Side-chain swaps in an antibody Fv against a bacterial UPF0033 domain-containing protein

Target sequence: MADITIDVCGEVCPVPVMKTDEALSTMKTGQTLEVIVDYPPSKENVQRLATFRGNKIVEVKEEGEIIKILIEKA

Starting Fv: VH: QVQLVQSGAEVKKPGASVKVSCKAFGYTLDRSRIHWVRQAPGQGLEWVGWIEDLNGKTRYAQKFQGRVTMTRDTSISTAYMELSRLRSDDTAVYYCARNDLSSRTKKISWGQGTMVTVSS VL: DIQMTQSPSSVSASVGDRVTIACQASQYIENYLNWYQQRPGKAPQLLIYKASNLQSGVPSRFSGSGSGTDFTLTINSLQPEDFATYYCQQNYAYHSTFGGGTKLEIK

Predicted structure:
């Protein structure tokens, strides 16, 4: 289970990226963040933001149309 | 297993409004989208919009923005589409379709369609 | 909005034929492309989701392929019950859109 989970389904740019960045900024190295999206462009943009900040993408899981992105804080 | 039953046919005059209902049977409240799709006689499918069942968020096709309102009543498992300022070119069969967003096996249930006729 | 261009608009074919229907998106949609079959007087039914995944209960003579902007639906060994109109739909964007449809007439 992730240490923090944010659900940004139904949202479009820039909200998913903004909320991911906000969550990551509160986290300590090694903590995990799960970002839940249902908008395919957010799948790419959230990963791009997280990677740009130096974090690790642990897993991207698609369950139907729900996309769960697991990020480990660097 | 989800069945969608829509309200009956409507005949309206230009300028009026219509509200179509879509009641779901045989499901538990979950993360799903209720899409509204219309089809004018002899024409293709046209997406009108969707409403997310759990949170009530909506998205509308630009051509309907300002004329369409989608709502739902989760206590009776019913979604609604209201289209205002009707024109003759709004004459169509209006379908609701339920998409379970979390199902690994994609399943989309369709209502039987509601004929809306707009004529003077 | 993402425009979906479907071709041909109609096709006449014989039982046993192979039919291919094309669908082109006006911009990148990865593989978020569905195919529907609509028989006269009926609601559409899902055939293929995510470009190539066959929906449960759909005969294996149906297949889908493509990614990015160019997609195809193929029906191998056409059967009389395949008389219908076929639509592609993208659900990459929240503003979903359909192709114009392809009417398949059995000769």
């Amino acid at each position: 289970m992730a240490d923090i989970t944010i659900d940004v389904c139904g949202e479009v740019c820039p909200v998913p990226v903004m909320k991911t960045d906000e969550a990551l900024s509160t986290m300590k190295t090694g903590q995990t963040l799960e970002v839940i999206v249902d908008y395919p462009p957010s799948k790419e943009n959230v990963q791009r933001l997280a990677t740009f900040r130096g974090n690790k993408i642990v897993e991207v899981k698609e369950e139907g149309e729900i996309i769960k992105i697991l990020i480990e804080k660097a | 297993q989800v069945q969608l039953v829509q309200s009956g046919a409507e005949v309206k005059k230009p300028g009026a409004s219509v509200k179509v209902s879509c009641k779901a049977f045989g499901y538990t409240l979950d993360r799903s989208r209720i899409h509204w799709v219309r089809q004018a006689p002899g024409q293709g499918l046209e997406w009108v919009g969707w409403i997310e069942d759990l949170n009530g968020k909506t998205r509308y096709a630009q051509k309907f923005q300002g004329r369409v309102t989608m709502t739902r009543d989760t206590s009776i498992s019913t979604a609604y589409m209201e289209l205002s300022r009707l024109r003759s070119d709004d004459t169509a069969v209006y379908y609701c379709a339920r998409n379970d967003l979390s199902s690994r096996t994609k399943k989309i249930s369709w209502g039987q369609g509601t004929m809306v006729t707009v004529s003077s | 909005d993402i425009q979906m261009t479907q071709s041909p608009s109609s096709v006449s074919a014989s039982v046993g034929d192979r039919v291919t229907i094309a669908c082109q998106a006006s911009q990148y949609i990865e593989n978020y492309l569905n195919w529907y079959q609509q028989r006269p007087g009926k609601a559409p039914q899902l055939l293929i989701y995510k470009a190539s995944n066959l929906q449960s209960g759909v005969p294996s003579r149906f297949s889908g392929s493509g990614s990015g902007t160019d997609f195809t639906l193929t029906i191998n060994s056409l059967q009389p019950e395949d008389f219908a109109t076929y639509y592609c739909q993208q659900n990459y964007a929240y503003h979903s859109t359909f192709g114009g449809g392809t009417k398949l007439e059995i000769k």

The site on the UPF0033 protein is largely acidic. It spans D7 to V12, D38 to E44, including the nonpolar P40 and P41, and E62 to I67. Numbering is sequential along each chain; binder residues are marked heavy-chain or light-chain, and unmarked residues are the target's. All structures and binding outcomes here are computed, not measured. Each step modifies the current lead, initially the starting Fv.

Step 1. The heavy-chain R31->Y variant is predicted to bind far worse than the current lead. The CDR-H1 arginine forms a salt bridge with D7 and rests against C9. Tyrosine cannot supply the charge, a plausible cause, though the variant has no reliable pose.

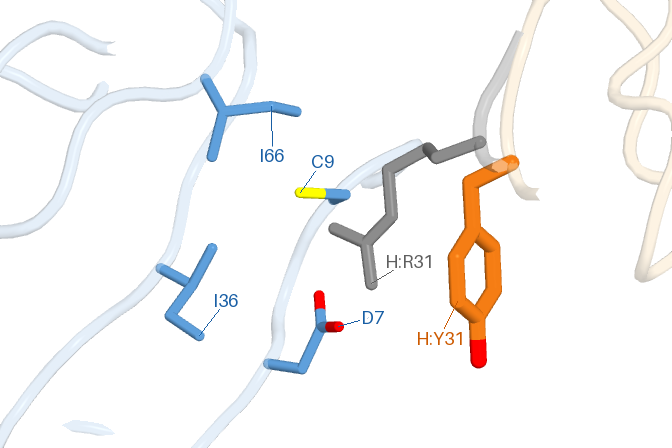
Heavy-chain R31->Y overlaid on the earlier pose near D7, C9, I36 and I66, with the old side chain gray, the new orange and target residues blue. Here and below, any dashes link polar atoms that lie close in one sampled model; the text follows the consensus of the predictions, so the two can differ.

Step 2. Predicted binding after light-chain E30->K and Y92->I is reduced. The CDR-L1 glutamate pairs with K43, despite nearby E44 and E62, and the CDR-L3 tyrosine covers P40 and P41. The replacements cannot be placed confidently, and either could be responsible.

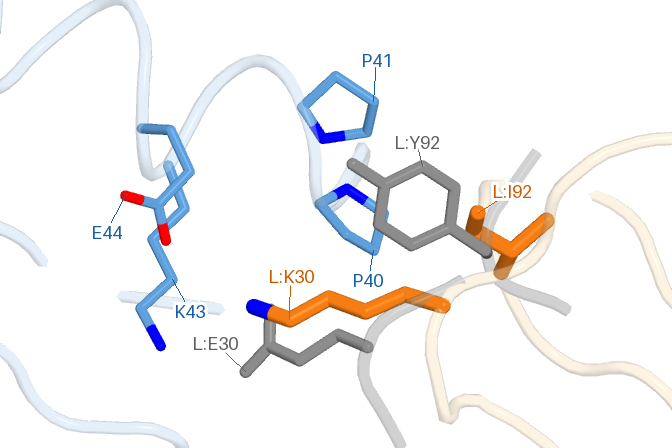
Light-chain E30->K and Y92->I beside P40, P41, K43 and E44.

Step 3. With heavy-chain R59->V and light-chain Y32->S, modelled binding stays about where it was. Valine loses the arginine's hydrogen bond to the G10 backbone. Serine gives up the tyrosine's bonds to K43 and E62 and only grazes P40. These contacts seem dispensable, or are offset by adjustments elsewhere. Neither swap is kept.

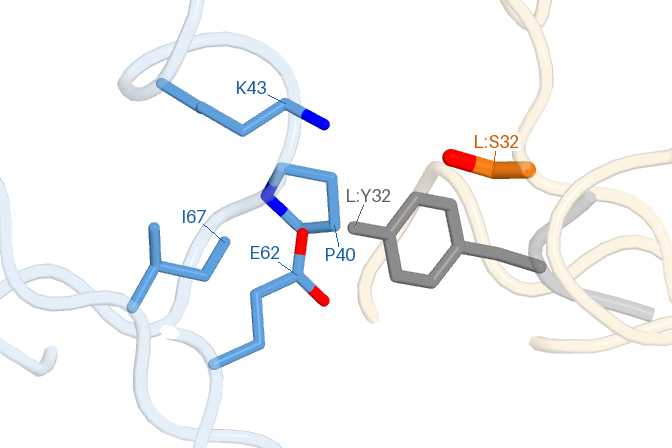
Light-chain Y32->S with P40, K43, E62 and I67.

Step 4. In the prediction, light-chain Q55->A appears to boost binding, and the variant becomes the current lead. Neither side chain at this CDR-L2 position holds a target contact. Heavy-chain R33 gains contact with the D38 backbone and E65, while heavy-chain K57 loses its E11 salt bridge. These mixed shifts do not explain the gain.

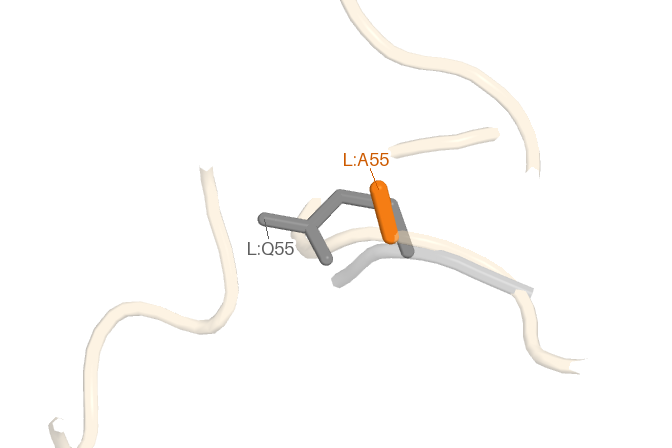
Light-chain Q55->A, with the old binder overlaid on the new pose and no target residue nearby.

Step 5. Heavy-chain R31->V with light-chain Y94->E gives a large loss in predicted affinity, and no dependable pose. The charge facing D7 goes, as does a CDR-L3 ring that nestles among G10, V12, D38 and Y39. Glutamate may also be repelled by D38, to which the tyrosine hydrogen-bonds.

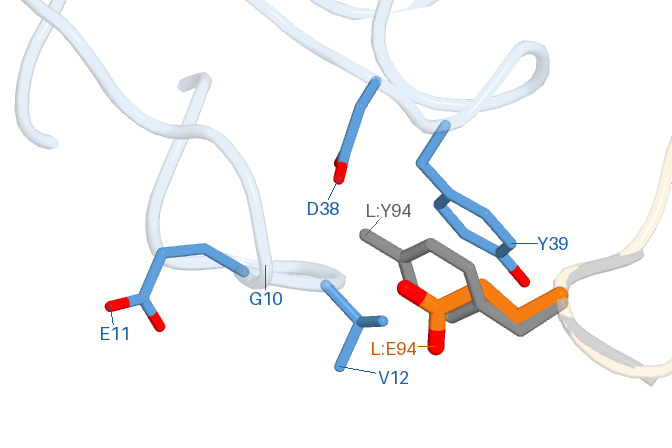
Light-chain Y94->E overlaid on the earlier pose, among G10, E11, V12, D38 and Y39.

Step 6. The variant with heavy-chain R31->Y and light-chain K50->E is expected to bind much less strongly than the current lead. The original residues form salt bridges with D7 and E62, respectively. An acid facing E62 is probably unwelcome, but the pose is uncertain, and the heavy-chain swap is already costly alone.

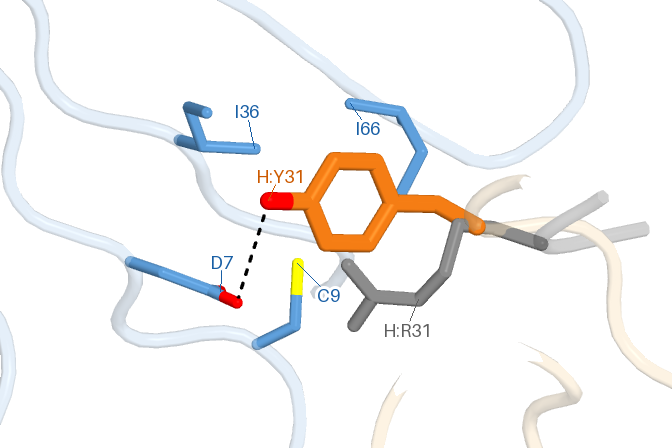
Heavy-chain R31->Y beside D7, C9, I36 and I66.

Step 7. The heavy-chain N99->V and S102->I variant looks like a worse binder in the model. In CDR-H3, valine still touches E65 but cannot hydrogen-bond as asparagine does. Isoleucine merely brushes E63 and I66, where serine brushed G64. Nonpolar groups may suit this acidic stretch poorly, though neither swap is tested alone.

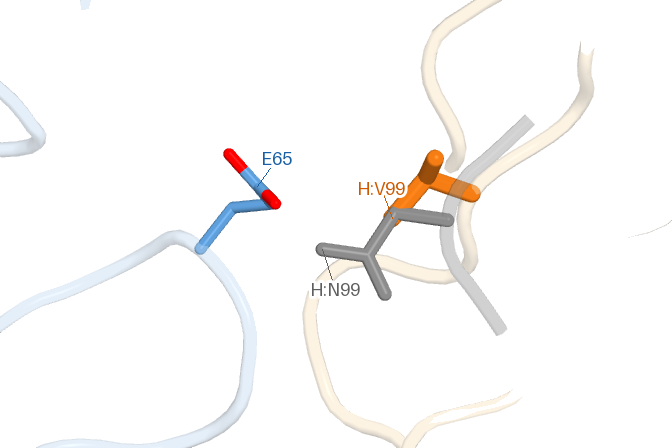
Heavy-chain N99->V at E65, with the old binder overlaid on the new pose.

Step 8. Computed binding after heavy-chain R33->K is essentially unchanged. Lysine preserves the salt bridge from CDR-H1 to D38 and the packing against E65, suggesting that either positive side chain serves. The current lead keeps arginine.

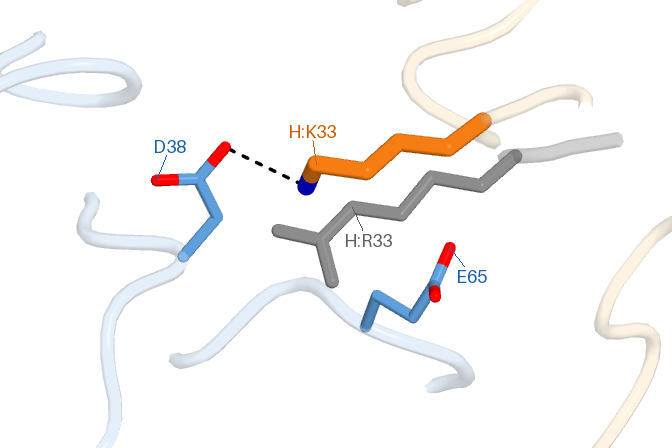
Heavy-chain R33->K with D38 and E65.

Step 9. With light-chain Y92->L, predicted binding gets much worse. Tyrosine lies across P40 and P41, whereas leucine reaches only P40, and some heavy-chain contacts shift. Aromatic faces stack well on proline rings, so flat shape and reach probably matter here beyond hydrophobicity.

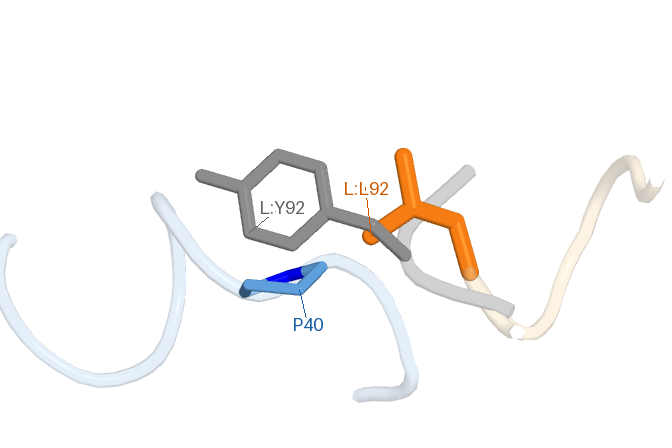
Light-chain Y92->L at P40, with the old binder overlaid on the new pose.

Step 10. In the model, heavy-chain S102->R with light-chain Y92->N appears to compromise binding severely. Arginine finds no lasting partner, and the small, polar asparagine only skims Y39, P40 and P41. Lost proline packing would fit step 9, although both swaps may contribute.

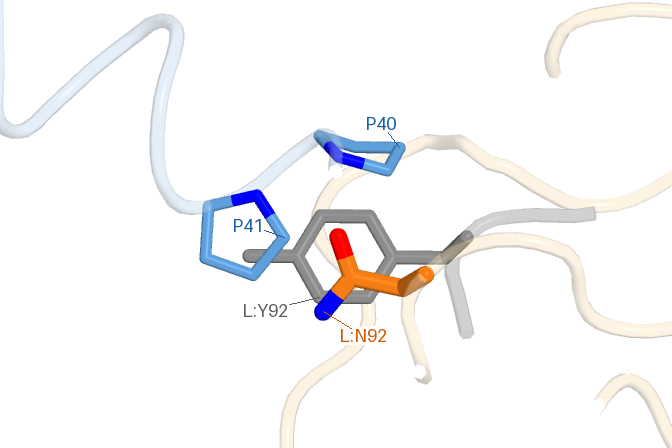
Light-chain Y92->N beside P40 and P41.

Step 11. Light-chain Y32->H with Y92->W brings a loss in computed affinity. Histidine stays against P40 but drops the hydrogen bonds to K43 and E62, while tryptophan still covers both prolines. Step 3 sheds the same bonds without net cost, so the contacts leave this result unexplained.

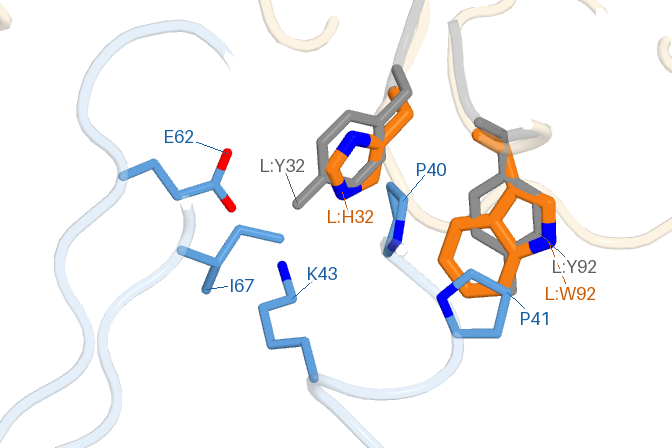
Light-chain Y32->H and Y92->W with P40, P41, K43, E62 and I67.

Step 12. The heavy-chain S32->T and K57->E variant is predicted to bind far less strongly, and its pose is unresolved. The serine lightly touches E65, and the CDR-H2 lysine hydrogen-bonds to the C9 backbone. Charge reversal near E11 could be repulsive, or threonine's extra methyl could crowd its loop.

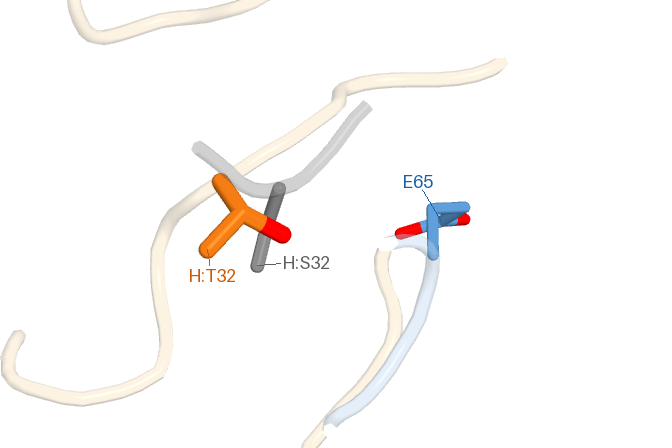
Heavy-chain S32->T overlaid on the earlier pose near E65.

Step 13. The variant with heavy-chain N99->T and light-chain Y92->Q looks like a far worse binder in the prediction. Neither new residue engages the target steadily, so the asparagine's bond to E65 and the tyrosine's proline packing both vanish. The pose shifts, perhaps because both chains lose a foothold.

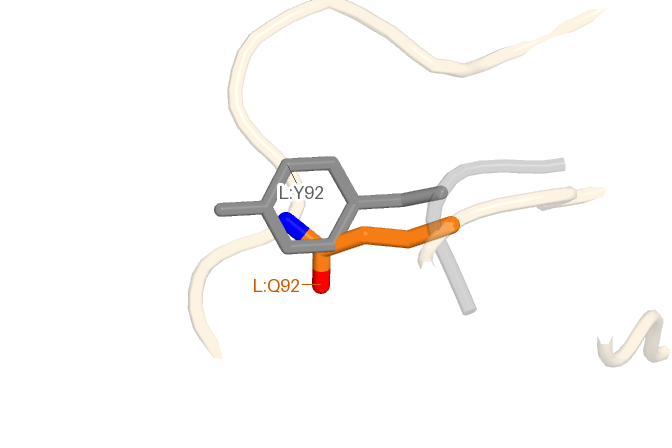
Light-chain Y92->Q, with the old binder overlaid on the new pose and no target residue in range.

Step 14. Modelled binding after light-chain Y32->N and Y94->G is sharply reduced, with no trustworthy pose. Asparagine replaces a ring lying against P40 and E62, and glycine removes the ring among G10, V12, D38 and Y39. Steps 3 and 5 point toward the latter loss without isolating it.

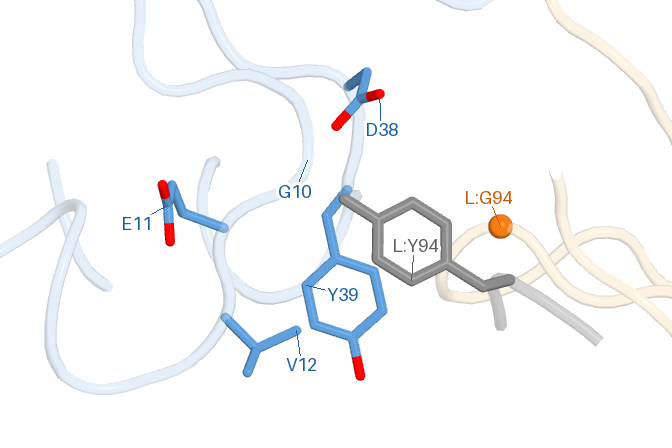
Light-chain Y94->G overlaid on the earlier pose, among G10, E11, V12, D38 and Y39.

Step 15. With light-chain N91->R and A93->V, predicted binding gets better, and both swaps enter the current lead. The old CDR-L3 residues only graze P40 and Y39, respectively. Now the long, positive arginine forms a salt bridge with E65, and the bulkier valine sits against Y39. Either or both may supply the gain.

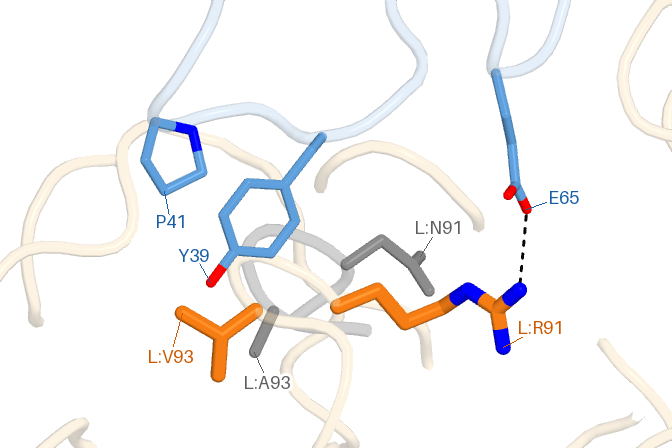
Light-chain N91->R and A93->V with Y39, P41 and E65.

Step 16. Heavy-chain S102->E gives a loss in predicted affinity. Serine makes only glancing contact with E63 and I66, whereas glutamate presses against E62, E63 and G64. Repulsion among the acids probably outweighs the added packing.

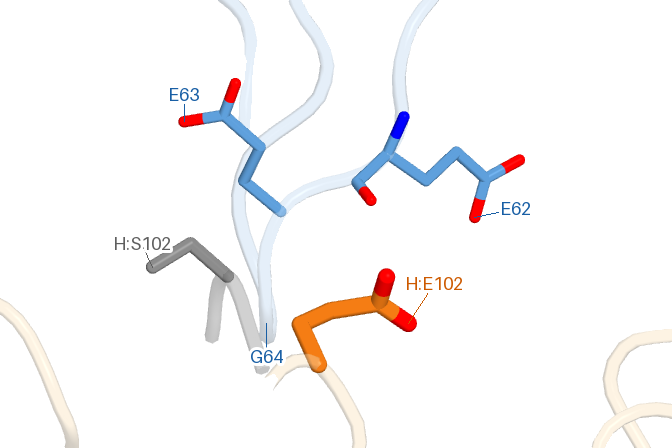
Heavy-chain S102->E near E62, E63 and G64, with the old binder overlaid on the new pose.

The best design carries light-chain Q55->A, N91->R and A93->V. It is predicted to bind far better than the starting Fv, with moderate confidence in its interface.

Final Fv: VH: QVQLVQSGAEVKKPGASVKVSCKAFGYTLDRSRIHWVRQAPGQGLEWVGWIEDLNGKTRYAQKFQGRVTMTRDTSISTAYMELSRLRSDDTAVYYCARNDLSSRTKKISWGQGTMVTVSS VL: DIQMTQSPSSVSASVGDRVTIACQASQYIENYLNWYQQRPGKAPQLLIYKASNLASGVPSRFSGSGSGTDFTLTINSLQPEDFATYYCQQRYVYHSTFGGGTKLEIK

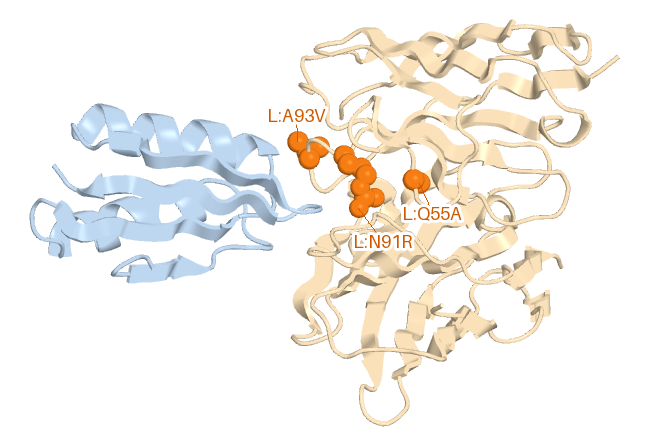
The final complex, with the target pale blue, the binder pale orange and side chains that differ from the start as orange spheres.

The predictions favor positive side chains that reach particular target acids: heavy-chain R31 at D7, arginine or lysine at heavy-chain 33 for D38, and, on evidence from paired swaps, heavy-chain K57 at E11, light-chain K50 at E62 and light-chain R91 at E65. They also favor close packing from CDR-L3, most clearly light-chain Y92 across P40 and P41, and probably light-chain Y94 and V93 around Y39. Near the E62 to E65 stretch, the small, polar heavy-chain N99 and S102 seem best retained, while light-chain A55 helps without steady target contact. The changes to avoid are adding acids beside the target's own, removing the charge that meets D7, and replacing the CDR-L3 tyrosines.